# Tracing mutations in a nanobody against an ArnR1-like domain

The starting design is a 123-residue nanobody that lies against its target mainly through its CDR3 loop. The target is an ArnR1-like winged helix-turn-helix domain-containing protein from unclassified Euryarchaeota. All structures and binding outcomes here are computed, and none has been checked by experiment.

Target sequence: MPPRFQSYRQWAEEVAPQLHAALSGEREISPQLPRTEAWLALCLFFGDSPLPLRDVIQMADGIEHAVPNPEEIAWGFLRLRTRGWLVEQEDRYGLTREGRRVIESVVGEGTVLDRMERLEVWTLAHPPPSDE

Starting nanobody: QVQLQESGGGLVQAGDSLRLSCAASGRTLSDYSMGWFRQAPGKEREFVAASGRSTYYADSVKGRFTISRNNAKNTVYLQMNSLKPEDTAVYYCVASSVDFPPGYNTEPLADYWGQGTQVTVSS

Predicted complex (target, then binder):
């Protein structure tokens, strides 16, 4: 559902509870979100340091001309954490060194859309590991 | 590939107006978001304005600057009114296959950059 929000800060506040619940282990991981995972991963990749959720949402809106809904935020971040790629610092989100290295090698040169397409293809071919 | 060439920079006095132009070649601008960044001496580049699916401005220029575009001429403009010494910078035209939403640090979303044009505002 497209948000009817006045600012990215307000939307971040509205979706944060579902993200926190997912990251606390209250949800099963869905392997079927390669585009959503790639979308959020690219947002974090463009950050030099961990980003507040509002900035992740702003970047995501630029890339797809849509703000991620609560499910997309929760599942996308959970998939990234399952890979060991998610840095979480005081409501800021970024990539681990390993995650950044892999994404840099996958996205290559080109436009933002070229990079998004490569990362989506890679993510589809390399699902995150299953929980034990 | 998109090539961008800025023009219209120069030296003006505080309170003056100036209009920057950016001509694009290689591809038609109708499918691109266009924008302007600037870099003052000794500072990081900062977002100024963008025209895509929506139009956005940095808070520091709202009400004074207007971005517009003429897709038939493959050109984007930045009308700068009520110029201040703080507006002194190299101004870069940018183009992207995605949007530049409002906020800070949207520089990574710019796919193509012009060479820049100097704007100097004397007090």
């Amino acid at each position: 559902m497209p948000p009817r929000f006045q600012s990215y800060r307000q939307w971040a506040e509205e979706v944060a509870p579902q993200l926190h619940a997912a990251l606390s282990g209250e949800r099963e991981i869905s392997p079927q979100l390669p585009r959503t995972e790639a979308w959020l991963a690219l947002c974090l990749f463009f950050g030099d340091s961990p980003l507040p959720l509002r900035d992740v949402i702003q970047m995501a809106d630029g890339i797809e001309h849509a703000v991620p809904n609560p499910e997309e935020i929760a599942w996308g971040f959970l998939r990234l954490r399952t890979r060991g790629w998610l840095v979480e610092q005081e409501d800021r989100y970024g990539l681990t060194r390993e995650g950044r290295r892999v994404i840099e090698s996958v996205v290559g040169e080109g436009t933002v859309l070229d990079r998004m397409e490569r990362l989506e293809v890679w993510t589809l071919a390399h699902p995150p590991p299953s929980d034990e | 590939q998109v090539q961008l060439q800025e023009s219209g920079g120069g030296l003006v006095q505080a309170g003056d107006s100036l209009r920057l132009s950016c001509a694009a070649s290689g591809r038609t601008l109708s499918d691109y978001s266009m924008g302007w960044f600037r870099q003052a001496p000794g500072k990081e580049r900062e977002f100024v304005a963008a025209s895509g699916r929506s139009t956005y401005y940095a808070d520091s220029v709202k009400g004074r600057f207007t971005i517009s575009r003429n897709n038939a001429k493959n050109t984007v403009y930045l009308q700068m009114n009520s110029l201040k010494p703080e507006d002194t910078a190299v101004y870069y035209c940018v183009a992207s296959s995605v949007d530049f939403p409002p906020g800070y640090n949207t520089e990574p979303l710019a796919d193509y950059w012009g060479q820049g044009t100097q704007v100097t505002v004397s007090s």

Numbering is sequential along each chain, not by an antibody scheme. In CDR3, Val98 rests on the target's Gly62, Ile63, Val112 and Leu113, while Asp99 and Pro101 hydrogen-bond to target Gly62 and Gln58, respectively. Further along the loop, Pro108 and Leu109 cover target Phe46, and Asp111 and Tyr112 meet target Thr111. From CDR2, Arg53 leans on target His65.

Each variant is built on and compared with the reference, meaning the best design so far.

## Y104K

Y104K is classed as neutral for predicted affinity. Tyr104 in CDR3 lies against the target's Asp55, whereas lysine finds no lasting partner despite its complementary charge. The tyrosine contact seems dispensable, and the starting design remains the reference.

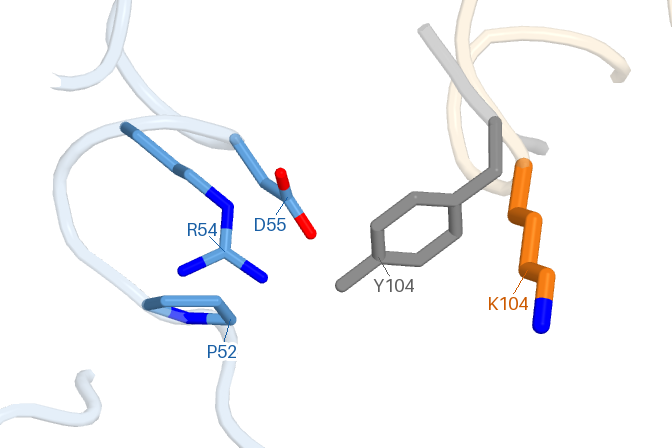
Y104K near target Pro52, Arg54 and Asp55, with the old side chain gray, the new one orange and target residues blue. Each close-up shows one of several predicted models, with close polar atoms joined by dashes; the text counts only contacts that most of the models share.

## P102S

Predicted binding by the P102S variant resembles that of the reference, which stays. Serine keeps proline's hydrogen bond to target Gln58, as it uses the binder's backbone. Binder Tyr104 leaves target Asp55, again at no evident cost.

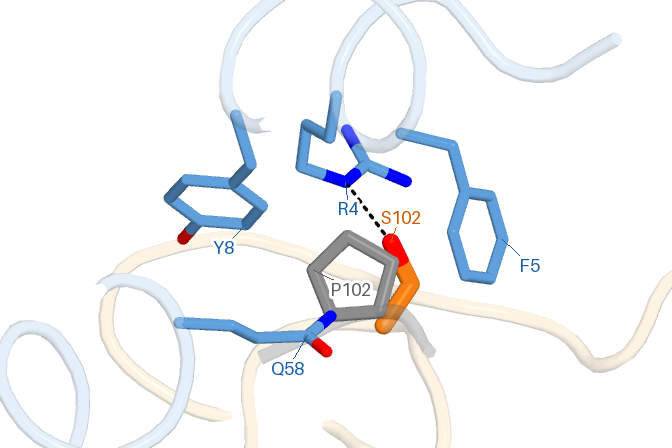
P102S with target Phe5, Tyr8 and Gln58.

## D99L and D111Y

If D99L and D111Y are made together, binding is expected to be far poorer. In the reference, Asp99 hydrogen-bonds to target Gly62 and His65, and Asp111 to the backbone of target Val112. With both replaced by larger, greasier residues, no reliable binding arrangement emerges. The pair is dropped, and neither mutation can be singled out.

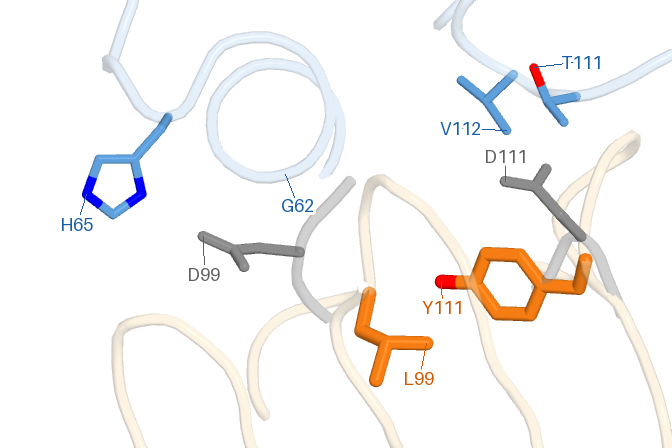
D99L and D111Y overlaid on the earlier pose, with target Gly62, His65, Thr111 and Val112.

## L109S

L109S is predicted to make the binder far inferior to the reference. Leu109 covers a hydrophobic patch formed by the target's Phe46, Met59 and Ile63. Serine is probably too small and polar to fill that space, and the variant's placement becomes uncertain. Leucine stays.

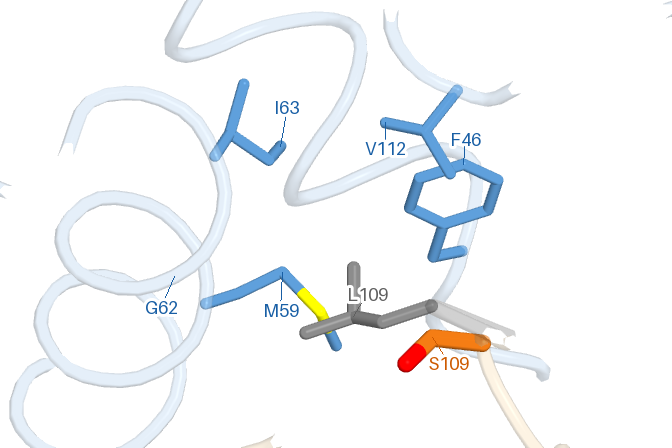
L109S overlaid on the earlier pose, with target Phe46, Met59 and Ile63.

## D111Q

The D111Q variant is modelled to associate much less readily than the reference, with no dependable pose. Asp111 sits against target Thr111 and hydrogen-bonds to the backbone of target Val112, near the start of a helix. Exposed backbone NH groups at such sites often favor a short, negative side chain. Glutamine is longer and uncharged, which may explain the loss. Aspartate is retained.

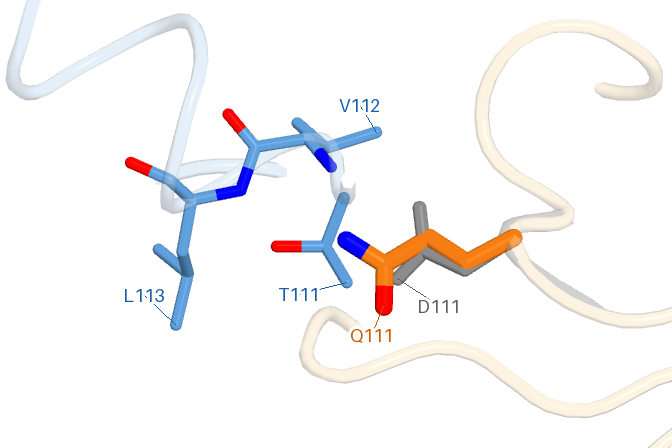
D111Q overlaid on the earlier pose, with target Thr111, Val112 and Leu113.

## D99N

D99N is predicted to enhance affinity and becomes the reference. Asparagine preserves the backbone-to-backbone bond with target Gly62 and rests against target His65 instead of hydrogen-bonding to it. Binder Ser97 shifts its packing from target Leu113 to Thr111, and binder Tyr104 loses target Asp55. The contacts do not clearly explain the gain, but shedding a negative charge while staying polar may help near the target's acidic Asp61 and Glu64.

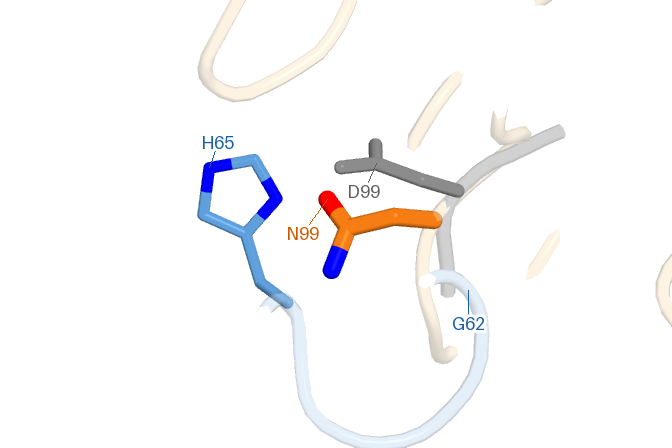
D99N with target Gly62 and His65.

## L109I and D111Q

Predicted binding with L109I and D111Q trails the reference by a wide margin. Leu109 now touches the target's Phe46, Met59, Gly62 and Val112, and Asp111 keeps its bond to the Val112 backbone, but the double mutant cannot be placed reliably. D111Q was damaging alone, so this says little about isoleucine. Neither is kept.

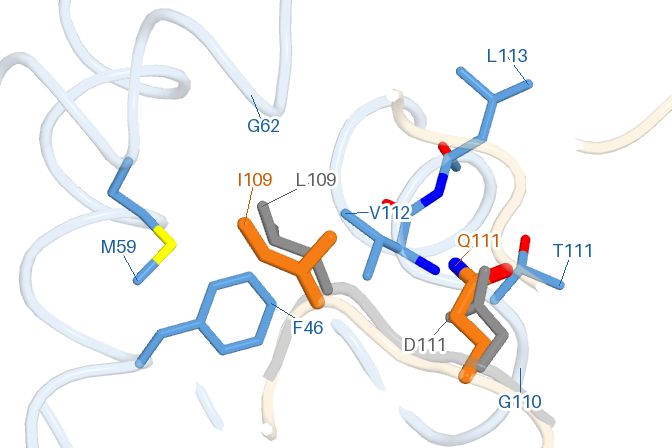
L109I and D111Q overlaid on the earlier pose, with target Phe46, Met59, Thr111 and Val112.

## S97Y

With S97Y, predicted binding is poorer, and serine stays. Ser97 nestles against target Thr111 and hydrogen-bonds to the backbone of target Leu113. Tyrosine instead lies against Leu113 and His65, bonding to the latter through its own backbone, and the nanobody shifts.

Binder Arg53 trades target His65 for a salt bridge with Asp61, binder Pro101 trades Tyr8 for Met59, and binder Tyr104 reaches Phe46, while binder Val98 loses Leu113. The new contacts apparently do not repay the disruption from a bulky ring.

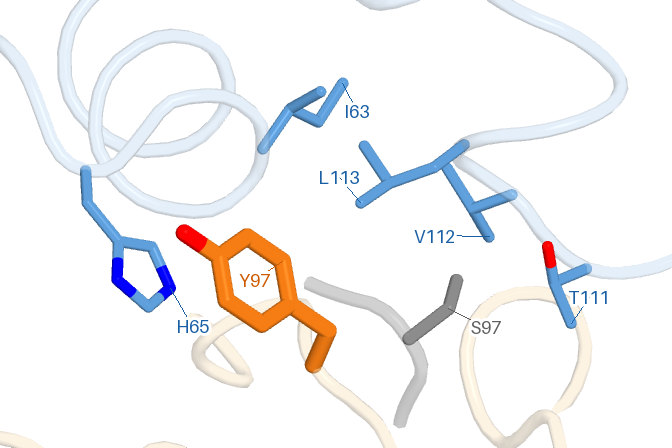
S97Y with target His65, Thr111 and Leu113.

## G103L

G103L is expected to leave the binder far inferior to the reference and is discarded. Gly103 only grazes the target's Phe5 and Gln58. Leucine reaches target Asp55, but the pose moves, and binder Ser97 swaps its packing on target Thr111 for Leu113. Glycine may permit a loop shape that leucine cannot adopt, and a carboxylate is a poor partner for a hydrocarbon.

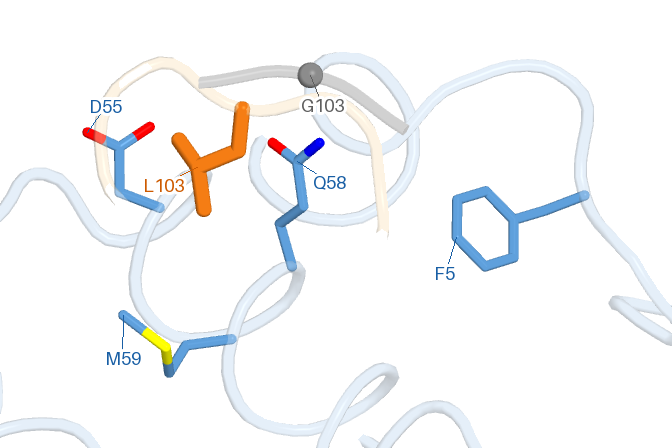
G103L with target Phe5, Asp55 and Gln58.

## P108I

The P108I variant is computed to associate more readily and becomes the reference. Pro108 touches target Phe46, while isoleucine reaches both Phe46 and Met59. Fuller coverage of this hydrophobic patch plausibly outweighs the loss of binder Pro102's backbone bond to target Gln58.

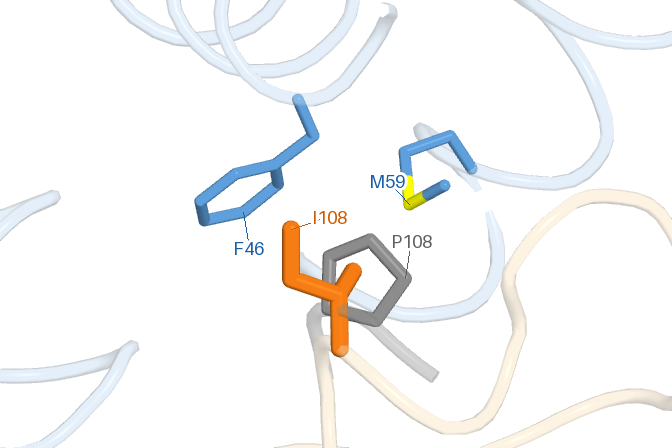
P108I with target Phe46 and Met59.

## P101S

P101S is classed as strongly reducing predicted affinity. Pro101 fits against the target's Tyr8, Gln58 and Gly62, with a backbone bond to Gln58. Serine retains only the packing against Gln58. Although binder Tyr104 gains target Met59, binder Ile108 loses it, and binder Leu109 loses target Gly62 and Val112. Removing the rigid proline may loosen the loop, and the reference is unchanged.

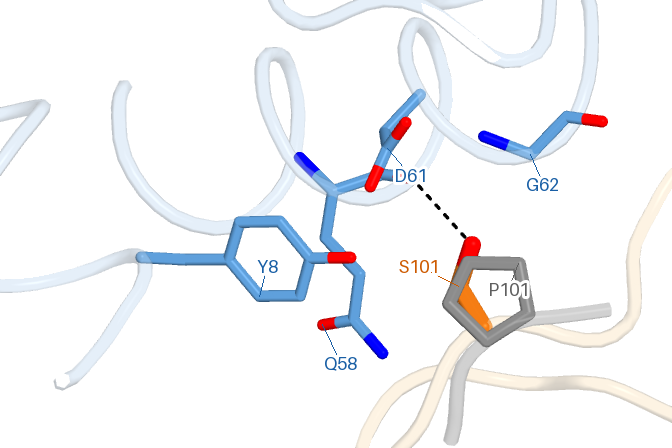
P101S with target Tyr8, Gln58 and Gly62.

## P101S and Y104P

Predicted binding with P101S and Y104P together surpasses the reference, and both are carried forward. Ser101 gives up proline's contact with target Tyr8 but keeps the backbone bond to Gln58, adds hydrogen bonds to that residue's side chain and backbone and to the Gly62 backbone, and touches Asp61.

Tyr104, which in the reference lies along target Gly47, Leu51 and Asp55 and bonds to Gln58, gives way to a proline that only brushes Asp55 and Gln58. Binder Ser97 gains a bond to target Thr111 and binder Asn105 meets Met59, while binder Leu109 loses Phe46 and Val112.

Since serine alone fared badly, Pro104 may stiffen the loop into a shape that lets Ser101 form its bonds. Y104P is not tested by itself.

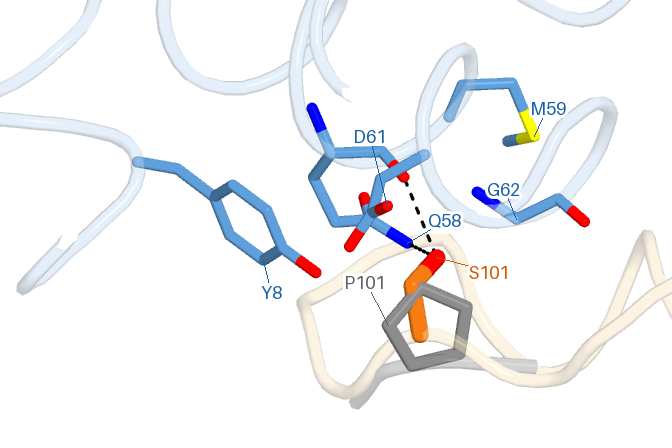
P101S in the double mutant, with target Gln58, Asp61 and Gly62.

## R53K

If R53K is made, binding is likely to be comparable, so the reference stands. Both side chains at this CDR2 position are long and positive, and both rest on target His65, suggesting that the contact does not need arginine specifically.

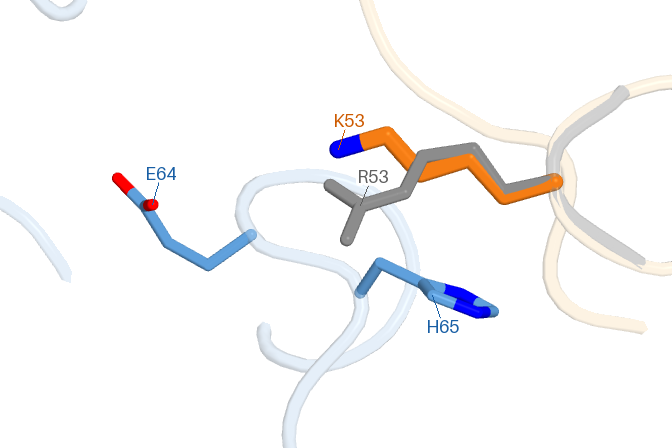
R53K with target Glu64 and His65.

## D111W

D111W is predicted to make the binder much weaker and is dropped. Tryptophan cannot mimic aspartate's hydrogen bond to the target Val112 backbone and may crowd target Thr111. Like every other variant altering this position, it yields no trustworthy pose.

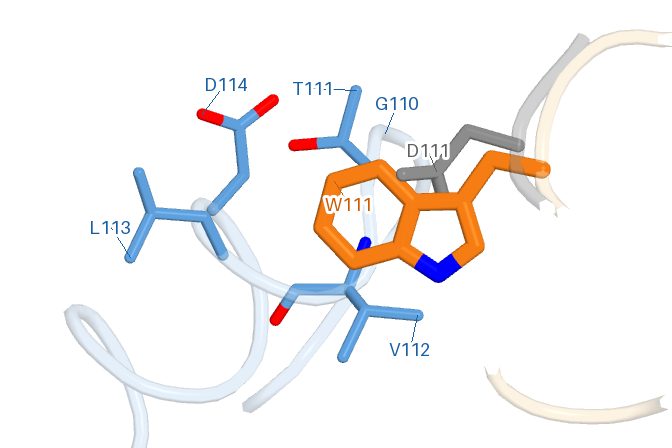
D111W overlaid on the earlier pose, with target Thr111, Val112 and Leu113.

## N99L

The N99L variant is modelled to associate far less readily, so asparagine stays. Leucine keeps the backbone pairing with target Gly62 and still touches Gly62 and His65, but lacks the side-chain bond that Asn99 now makes to the Gly62 backbone. Binder Ser54 and Ser97 lose their bonds to target His65 and Thr111, respectively, and binder Ser101 leaves Asp61. Similar size seems insufficient without the polar group.

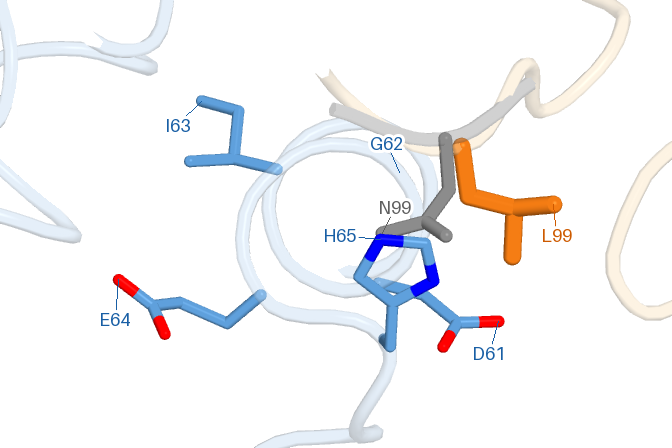
N99L with target Asp61, Gly62 and His65.

## P102S with Ser101 and Pro104 present

In this background, P102S sharply reduces predicted affinity and is not kept. Pro102 hardly meets the target's Tyr8 and Gln58. Serine gains a backbone bond to Gln58, and binder Leu109 recovers target Phe46 and Val112. However, three hydrogen bonds disappear: binder Ser54 to His65, Asn99's side chain to Gly62, and Ser101's backbone to Gln58. This mutation was neutral beside Pro101, so the loop may rely on Pro102 for rigidity once that neighbor is gone.

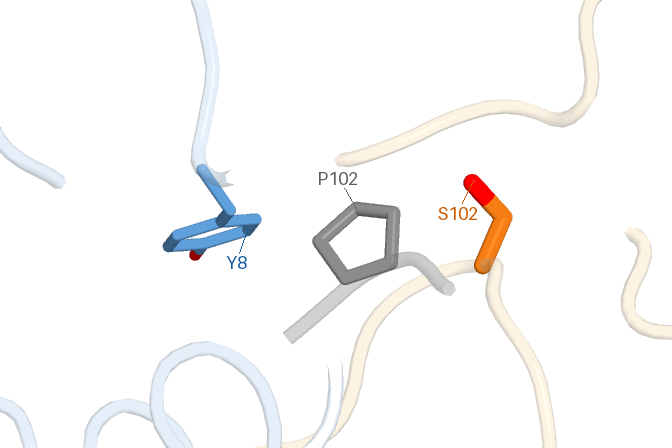
P102S with target Tyr8.

## S97N

Predicted binding by the S97N variant falls far behind the reference, which is retained. Ser97 hydrogen-bonds to target Thr111 and the Leu113 backbone, whereas the asparagine variant has no credible pose. As tyrosine also fared poorly, the site probably suits a small hydroxyl side chain.

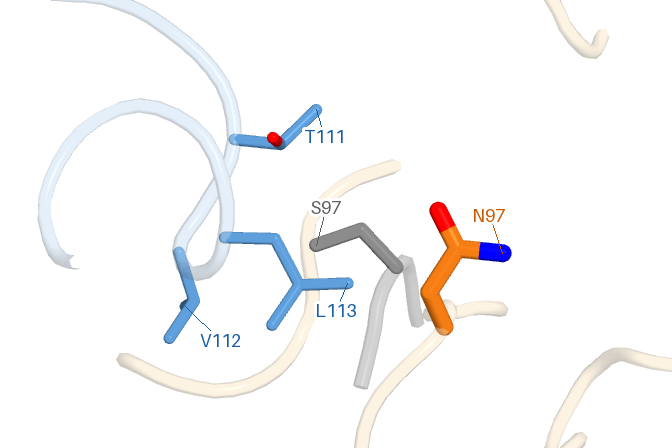
S97N overlaid on the earlier pose, with target Thr111, Val112 and Leu113.

## The resulting design

The best design carries D99N, P101S, Y104P and P108I. It is predicted to bind far better than the starting nanobody, with a confidently modelled interface.

Final nanobody: QVQLQESGGGLVQAGDSLRLSCAASGRTLSDYSMGWFRQAPGKEREFVAASGRSTYYADSVKGRFTISRNNAKNTVYLQMNSLKPEDTAVYYCVASSVNFSPGPNTEILADYWGQGTQVTVSS

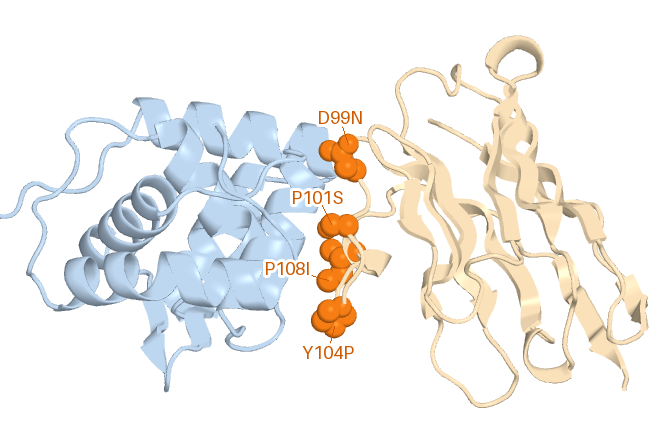
The final complex, with the target pale blue, the binder pale orange and side chains that differ from the start as orange spheres.

## What this target wants

The predictions favor hydrophobic side chains at binder positions 108 and 109, where isoleucine finally covers target Phe46 and leucine meets Met59 and Gly62. Binder Val98, never varied, adds packing against target Ile63, Val112 and Leu113.

Around these, they favor compact polar residues that reach the target's backbone: Asp111 for target Val112, Ser97 for Leu113, Asn99 for Gly62, and Ser101 for Gln58 and Gly62. Ser101 is favored only alongside Pro102 and Pro104, which probably shape the loop. Binder position 53 accepts arginine or lysine.

The predictions argue against enlarging binder residues 97, 103 or 111, putting leucine at 99 or serine at 109, and assuming that a mutation will behave the same way after its neighbors change.